A nanobody against the HMA domain of rice Pi21

The target surface in this study ran from an exposed β-strand edge across a hydrophobic patch to the face of a neighbouring helix, with charged side chains around the rim. It belongs to the HMA domain of PYRICULARIA ORYZAE RESISTANCE 21 (Pi21) from Oryza sativa subsp. indica.

Target sequence: MGILVISVDLQCCRCDAKIRKVLGCLEEEYCIEKVEYDVKNNRVIVRGKFDPEKLCKKIWCKAGKIIK

Starting nanobody sequence: QVQLQESGGGLVQPGSSLRLSCAASGFTFSDYNMHWVRQAPGKGPEWVSIISDDGSYINYATSVKGRFSISRDNPSKTLYLQMNSLRPEDSAVYYCARNIFGGKGDFVFLSENYRGQGTQVTVSS

In silico complex, binder last:
């Protein structure tokens, strides 16, 4: 079980919508089990049994412009 | 092999200060953003703070902002966390964690492969 934390400006409506859409699309392919949004800290918390480097590369490809 | 060793924890009273250290080896320390995370008994890990590879970007969890200060010394490959005004809710095992990638992208993976063994901080009245 791994936990990936991503920095995204969740106060920005466009960034919030983008990261939620991207992670929703990746859940099945990458064995994502739970996604939590820590709005106060601008962190997205992704739990699952994934390869962290492969998942991060894919997220960067789809949403890198909104990741700090 | 990534190796991280935390130290500096202890049992202290509320309002006290502690300084944590993290000695890094097995990778080019100056290429990686570094994080502190903590885990209280029976709870999931909580991200605490980040410092960029060159120290130019620093951020904190809302719960510790204004009380904790992260720093790094790249020549000695050491990460620090100065903890002031400690509260009982700060009690946890504190881990230093390396960013998954060198360079861009703030991604931290909280499994054992990217963090140390931890140092216990206990704040009790």
């Amino acid at each position: 079980m791994g936990i990936l934390v991503i920095s995204v400006d969740l106060q920005c409506c466009r960034c919030d919508a983008k990261i939620r859409k991207v992670l929703g699309c990746l859940e099945e392919e990458y064995c994502i089990e739970k996604v939590e949004y820590d709005v106060k800290n601008n962190r997205v918390i992704v739990r699952g049994k994934f390869d962290p480097e492969k998942l991060c590369k894919k997220i960067w490809c789809k949403a890198g412009k909104i990741i700090k | 092999q990534v190796q991280l060793q935390e130290s500096g924890g202890g049992l202290v009273q509320p309002g006290s200060s502690l300084r944590l250290s993290c000695a890094a080896s097995g990778f080019t320390f100056s290429d990686y953003n570094m994080h502190w995370v903590r885990q209280a008994p029976g709870k999931g890990p909580e991200w605490v703070s980040i410092i960029s590879d060159d120290g130019s970007y620093i951020n904190y969890a809302t719960s510790v902002k204004g009380r904790f200060s992260i720093s790094r010394d790249n020549p000695s490959k050491t990460l620090y966390l100065q903890m002031n005004s400690l509260r009982p809710e700060d009690s946890a095992v504190y881990y230093c964690a390396r960013n998954i990638f060198g360079g861009k992208g703030d991604f931290v993976f909280l499994s054992e492969n990217y963090r140390g063994q931890g140092t216990q901080v206990t704040v009790s009245s």

All structures and outcomes here were computed from predicted interfaces, and none was measured. Numbering is sequential along each chain and follows no antibody scheme. A script chose the substitutions, and each trial was built on the running best. At first this was the 125-residue starting nanobody, which could not be placed reliably on the target.

Trial 1 made F101D+F109S+L110W in the binder's CDR3 loop, where the old residues had no assignable contacts. Carrying these substitutions, the nanobody was predicted to be a weaker binder than the running best. Its placement remained uncertain, so contacts offered no explanation.

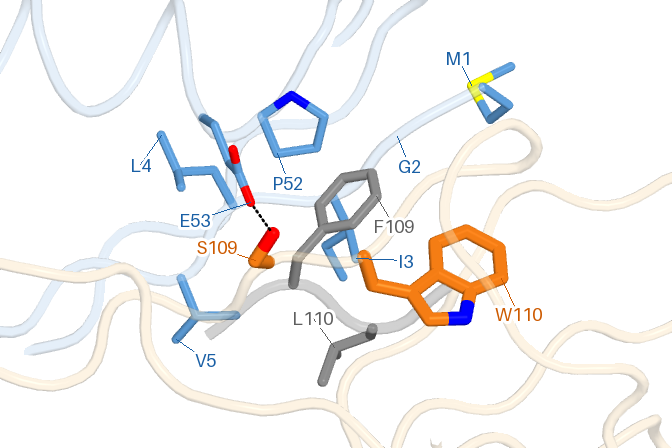
F109S and L110W near target Ile3, Leu4, Val5 and Pro52, with old side chains gray, new ones orange and target residues blue. The close-ups each come from a single predicted structure, whose polar contacts are dashed; only those that persist from model to model count as bonds in the text.

Trial 2 made D106P+V108T+F109R, again at CDR3 positions with no established partners. Introducing them lowered the predicted affinity. No dependable complex emerged, and the starting design stayed the running best.

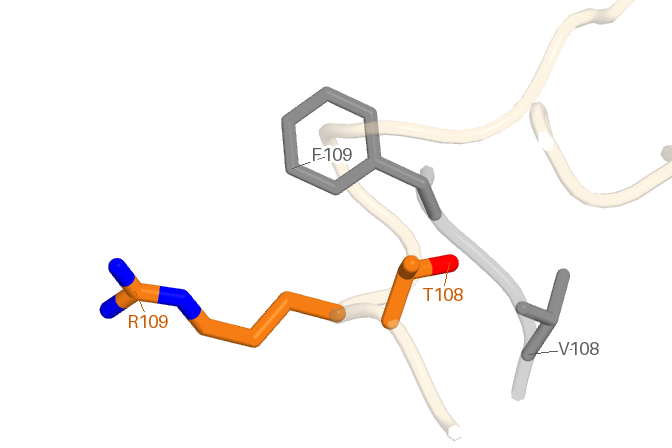
F109R and V108T, with the old binder laid onto the new pose and no target residue near enough to draw.

Trial 3 made I100V+V108L, exchanging two aliphatic CDR3 residues whose contacts were unknown. The computed annotation was "probably a better binder", and the variant became the running best. A defined complex appeared, with binder Val100 against target Glu53 and Cys56 on the helix. Binder Leu108 lay against target Val5 and hydrogen-bonded to it backbone to backbone. The pair may have helped CDR3 fit between helix and strand edge, though neither substitution was tested alone.

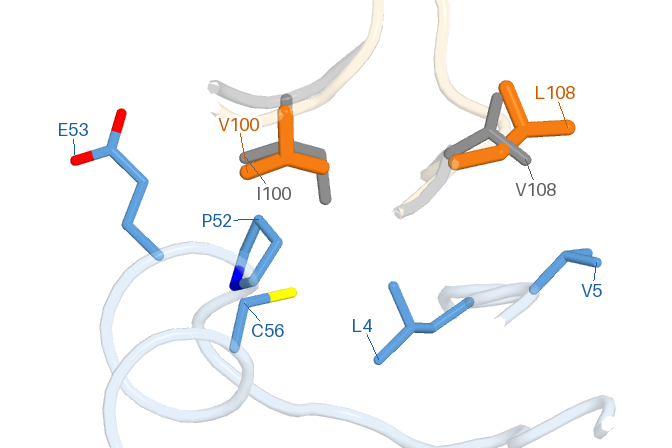
I100V and V108L with target Leu4, Val5, Pro52, Glu53 and Cys56.

Trial 4 made N33S+G105P+S111D. Binder Gly105 had grazed target Trp60, Ile67 and Lys68, while Asn33 in CDR1 and Ser111 in CDR3 had no steady partners. The variant was annotated as strongly lowering predicted affinity. The complex was no longer well defined, and the sparse earlier contacts did not reveal which substitution was responsible.

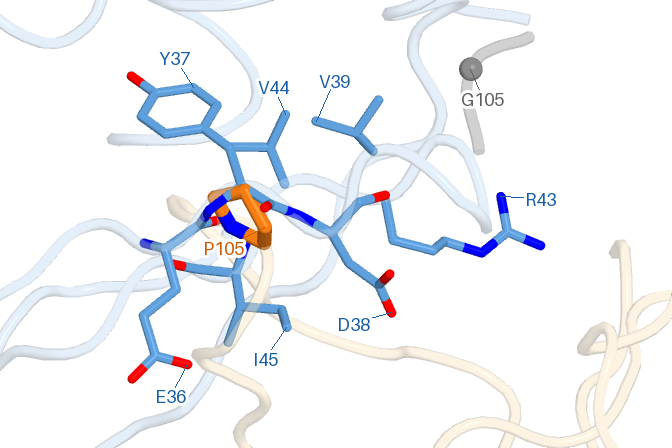
G105P, with the variant laid onto the earlier design's pose, shown with target Glu36 to Val39 and Arg43 to Ile45.

Trial 5 made I58T+G105K+D106G. Binder Asp106 had formed backbone hydrogen bonds with target Ser7 and Lys68 and a salt bridge with target Arg43. Binder Gly105 had made only glancing contact, and Ile58 in CDR2 no lasting one. Our calculations indicated that the set disfavored complex formation. No reliable placement remained. A lysine close to target Lys68 may have been repelled, but its effect was not isolated.

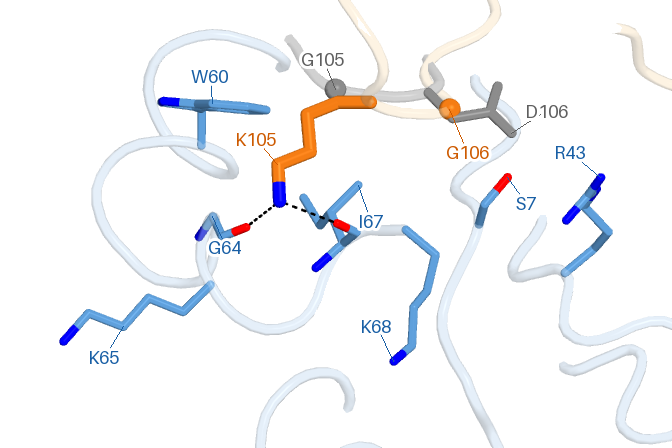
D106G and G105K with target Ser7, Arg43, Trp60, Ile67 and Lys68.

Trial 6 made G105E+L108M+L110W. Binder Leu108 and Leu110 had paired their backbones with target Val5 and Ile3, respectively, and binder Gly105 had sat near target Trp60. Once changed, the binder was expected to grip the target more loosely than the running best. Its position became uncertain. Possibly the strand edge accommodated leucines better than longer or bulkier side chains.

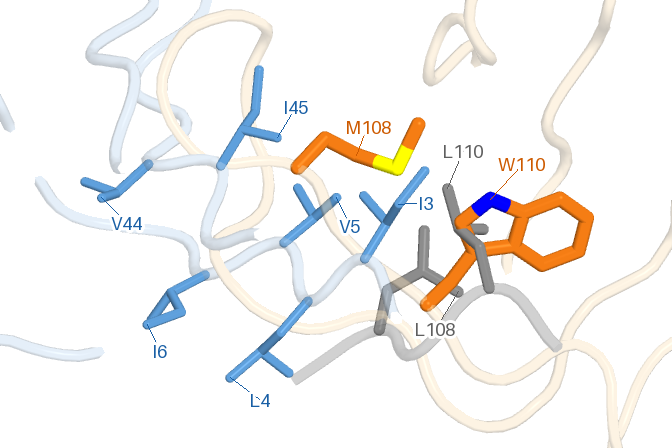
L110W and L108M, with the variant laid onto the earlier design's pose, beside target Ile3 to Ile6, Val44 and Ile45.

Trial 7 made F101W+G105F+F107I. Binder Phe107 had nestled among target Leu4, Ile6, Cys56, Ile59, Trp60 and Ile67, with binder Gly105 at the edge of that patch. Binder Phe101 had rested on target Glu53, Cys56 and Lys57. Carrying this set, the nanobody was modelled as a weaker binder than the running best. New contacts could not be assigned, but isoleucine plausibly filled the hydrophobic patch less completely than the flat phenyl ring.

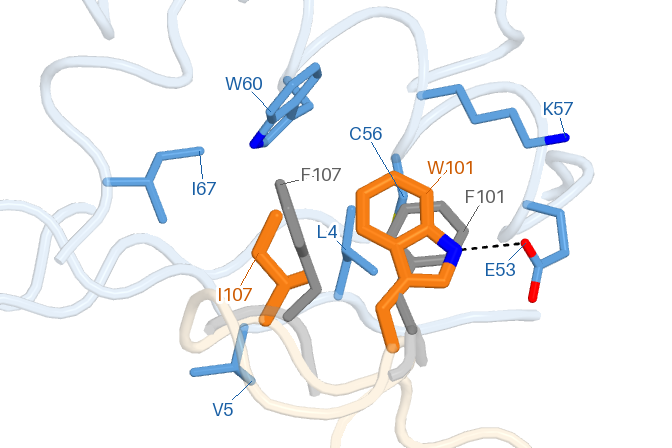
F107I and F101W with target Leu4, Glu53, Cys56, Lys57, Trp60 and Ile67.

Trial 8 made F101K+D106I+F109P. Binder Phe109 had covered target Gly2, Ile3, Leu4, Phe50 and Pro52. Binder Phe101 had met the helix, and binder Asp106 had engaged target Ser7, Arg43 and Lys68. Introducing the three sharply lowered the predicted affinity, leaving no trustworthy complex. Proline may have distorted the paired strand, and losing two aromatic rings probably removed useful nonpolar surface.

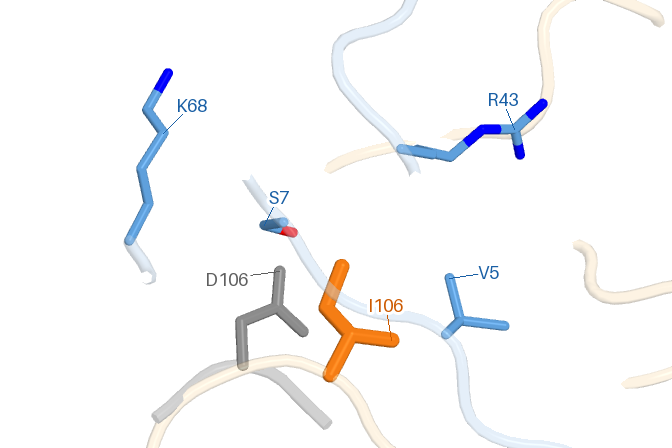
D106I with target Val5, Ser7, Arg43 and Lys68.

Trial 9 made G102P+G105P+S111D. Of these CDR3 residues, only Gly105 had reached the target, and only lightly. The computed annotation was "probably a better binder", and all three were carried forward. Binder Pro105 now pressed against target Trp60 and Ile67, binder Asp111 met target Gly2, and binder Pro102 had no steady partner. Binder Phe101 traded target Lys57 for Trp60, while binder Val100 lost its helix contacts.

The prolines may have stiffened the loop in a suitable shape. Trial 4 had also contained G105P+S111D, so the opposite outcomes pointed to harm from N33S, help from G102P, or both.

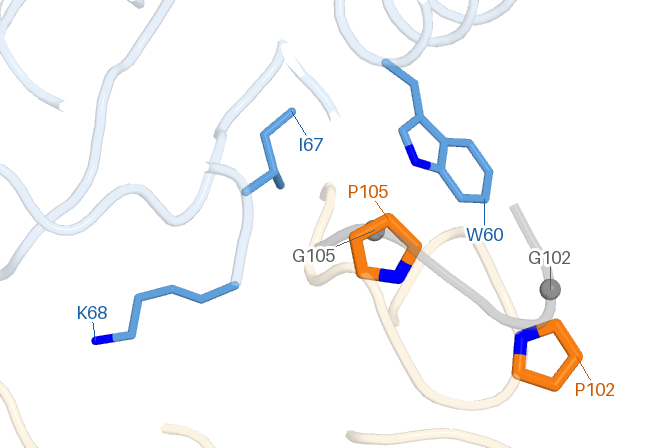
G105P and G102P with target Trp60, Ile67 and Lys68.

Trial 10 made I58T+D106G+N113G. In the running best, binder Asp106 had backbone hydrogen bonds to target Ser7 and Lys68, while binder Ile58 and Asn113 had no stable contacts. The variant was annotated as strongly affinity-lowering in the prediction. Binder Gly106 kept only the bond to target Ser7. Binder Pro105 lost target Ile67, and binder Phe101 lost target Trp60. The loop seemed to have shifted, although the glycine alone could not be blamed.

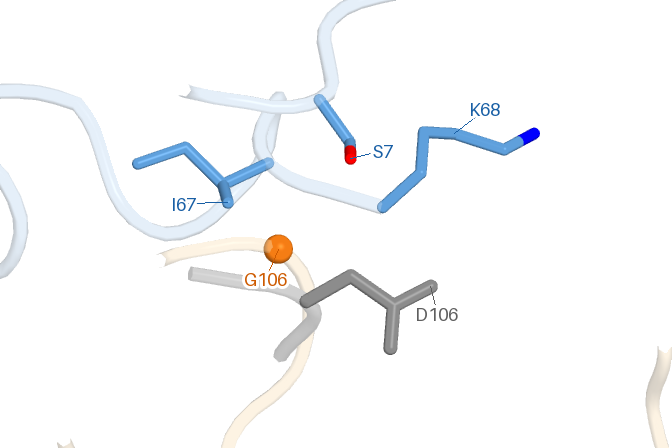
D106G with target Ser7, Ile67 and Lys68.

Trial 11 made P105K+L108A+D111S. Binder Pro105 had contacted target Trp60 and Ile67, while binder Leu108 and Asp111 had met target Val5 and Gly2, respectively. Our calculations indicated that the set strongly disfavored complex formation. The binder had no clear placement. Alanine probably covered the strand poorly, and lysine may have been a poor replacement for the compact, nonpolar proline ring.

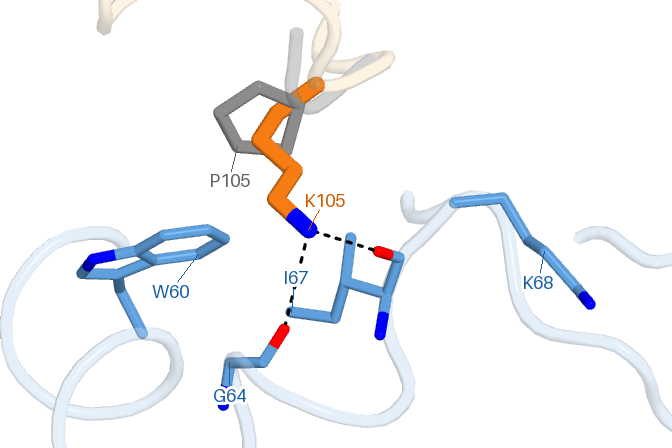
P105K with target Trp60, Gly64, Ile67 and Lys68.

Trial 12 made N99D+K104R. Binder Lys104 had leaned on target Lys68, and binder Asn99 had no consistent contact. With both substitutions made, the binder was expected to grip far more loosely than the running best. Binder Arg104 only brushed target Trp60 and Lys68. Binder Phe109 lost target Glu53 and Cys56, although binder Asp106 regained its salt bridge to target Arg43. These mixed changes did not explain so large a drop.

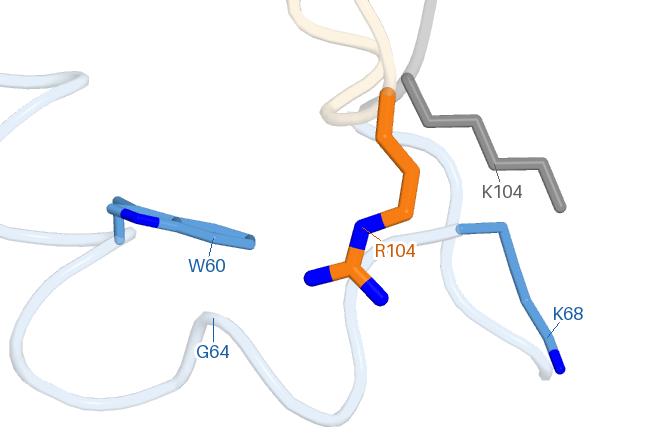
K104R with target Trp60, Gly64 and Lys68.

Trial 13 made F101L+K104R+D106G. Binder Phe101 had touched target Cys56 and Trp60, binder Lys104 had touched target Lys68, and binder Asp106 had paired with the backbone of target Ser7 and Lys68. Carrying this set, the nanobody was predicted to be a much stronger binder, and it became the running best.

Binder Leu101 spanned target Glu53, Cys56, Lys57 and Trp60. Binder Gly106 preserved the backbone pairing, which needs no side chain, and binder Arg104 made only light contact. Elsewhere, binder Tyr57 and Val100 reached target Lys68 and Pro52, respectively, and binder Thr62 hydrogen-bonded to target Asn41. Leucine may have fitted the helix face better than the rigid ring did. The other two substitutions had appeared in losing sets, but with different companions, so the credit could not be divided.

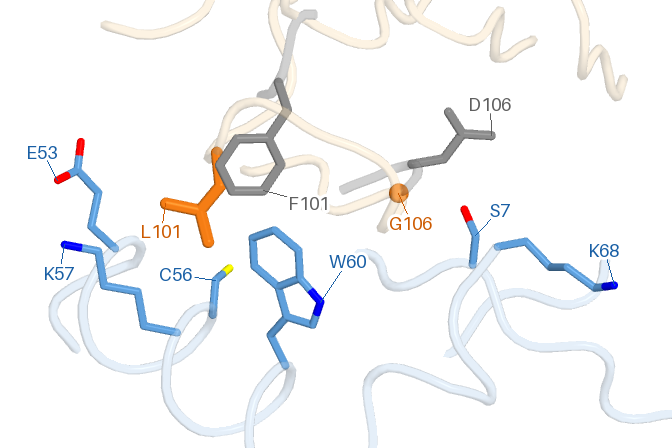
D106G and F101L with target Ser7, Glu53, Cys56, Lys57, Trp60 and Lys68.

Trial 14 made P102Y+P105V+G106E. Binder Pro102 had skimmed target Trp60, binder Pro105 had rested on target Trp60 and Ile67, and binder Gly106 had bonded to target Ser7 and Lys68. The computed annotation was "probably a much worse binder". The complex became ill defined. Replacing both prolines and the glycine may have changed the backbone shapes this stretch preferred.

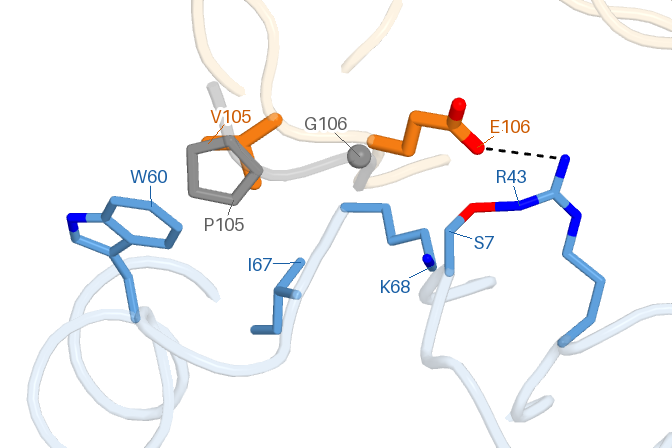
G106E and P105V with target Ser7, Arg43, Trp60, Ile67 and Lys68.

Trial 15 made I50V+Y57F+L101F. In CDR2, Ile50 had grazed target Ser7 and Arg43, and Tyr57 had contacted target Lys68. Binder Leu101 had lain along the helix. The variant was annotated as lowering predicted affinity. Binder Phe101 reached only target Cys56, binder Phe57 had no steady partner, and binder Val50 just brushed target Arg43. The hydrogen bond from binder Thr62 to target Asn41 also disappeared. This was consistent with a preference for leucine at 101, though the CDR2 changes could have contributed.

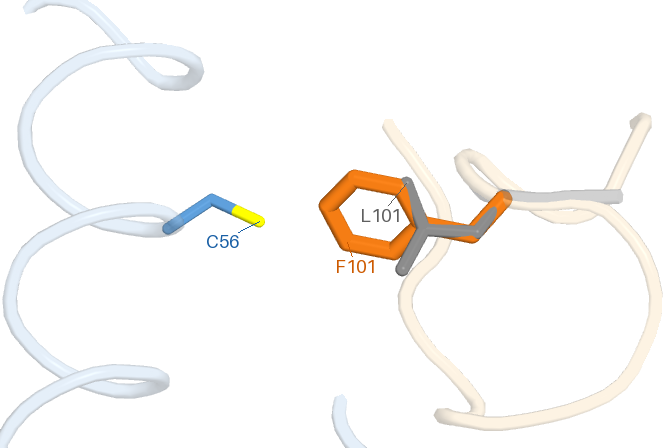
L101F with target Cys56, the old binder laid onto the new pose.

Trial 16 made V100W+R104V+F109W. Binder Val100 had sat against target Pro52, Glu53 and Cys56, and binder Phe109 against target Gly2 to Leu4, Phe50 and Pro52. Binder Arg104 had only skimmed the surface. Our calculations indicated that the set strongly disfavored complex formation. No credible arrangement was found. Two tryptophans may have been too bulky for neighbouring sites around target Pro52.

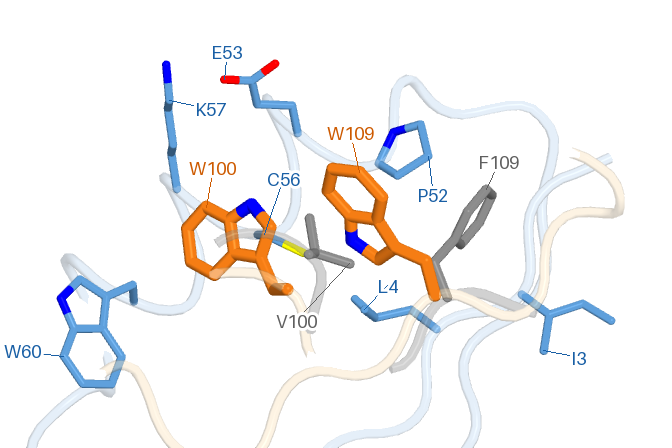
F109W and V100W with target Ile3, Leu4, Pro52, Glu53, Cys56, Lys57 and Trp60.

Trial 17 made L108P+F109H+Y114F. Binder Leu108 had paired with target Val5, binder Phe109 had covered the patch around target Leu4 and Phe50, and binder Tyr114 had touched target Pro52. Once changed, the binder was expected to grip far more loosely than the running best. Its placement was unresolved. Proline lacks a backbone amide hydrogen and probably disrupted the strand pairing, while histidine offered a more polar ring to a nonpolar site.

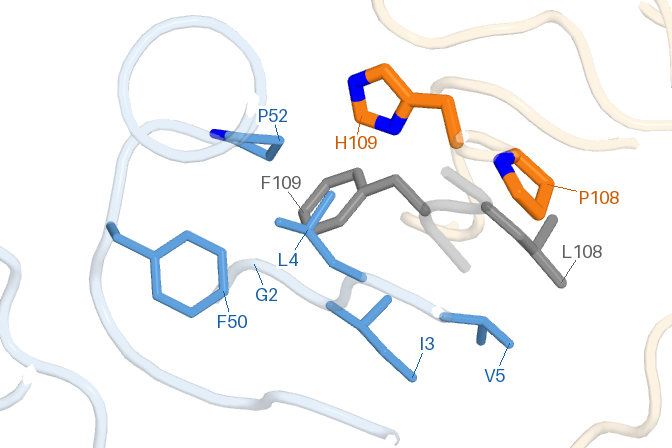
F109H and L108P with target Gly2 to Val5, Phe50 and Pro52.

Trial 18 made L101F+L108A+E112P. Binder Leu101 had contacted the target helix from Glu53 to Trp60, binder Leu108 had covered target Val5, and binder Glu112 had no regular partner. Carrying this set, the nanobody was predicted to be a much weaker binder than the running best. No reliable contacts could be read. Losing both leucines was a plausible cause, in line with trials 11 and 15, but the proline might also have bent the loop.

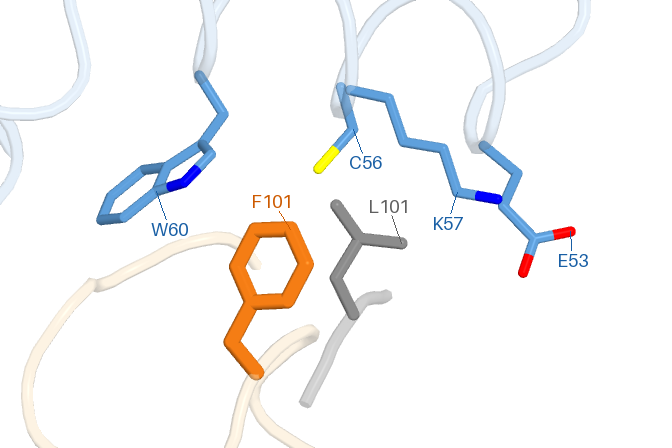
L101F with target Glu53, Cys56, Lys57 and Trp60.

The overall best was the design from trial 13, carrying I100V+F101L+G102P+K104R+G105P+D106G+V108L+S111D, accumulated in trials 3, 9 and 13. It was predicted to bind far better than the starting design, and its interface was modelled with confidence.

Final sequence: QVQLQESGGGLVQPGSSLRLSCAASGFTFSDYNMHWVRQAPGKGPEWVSIISDDGSYINYATSVKGRFSISRDNPSKTLYLQMNSLRPEDSAVYYCARNVLPGRPGFLFLDENYRGQGTQVTVSS

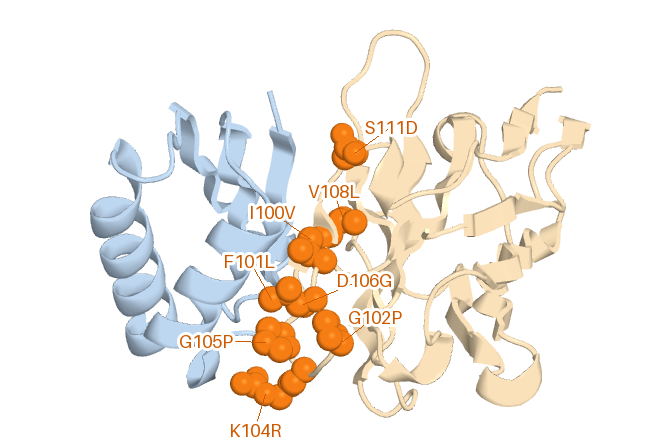
The whole final complex, with the target pale blue, the binder pale orange and the side chains that differ from the start as orange spheres.

Taken together, the predictions favored a CDR3 that ran along the target's strand edge. Binder Gly106 made backbone hydrogen bonds to target Ser7 and Lys68, and binder Leu108 and Leu110 did so to target Val5 and Ile3, which their aliphatic side chains also covered. Phenyl rings were favored in between, with binder Phe107 in the hydrophobic patch between strand and helix, and binder Phe109 beside target Phe50 and Pro52. The helix face suited modest nonpolar side chains, namely binder Val100 and Leu101 around target Cys56 and binder Pro105 against target Trp60. Binder Trp47, Tyr57, Thr62 and Tyr114 completed the rim, and the salt bridge to target Arg43 appeared dispensable.

The predictions went against sets that put proline into the paired stretch, alanine at binder position 108, polar or charged residues at 101, 105 or 109, or tryptophan at 100, 101, 109 or 110. Every trial combined substitutions, and several appeared in both winning and losing sets, so these preferences remained inferences that depended on the rest of the binder.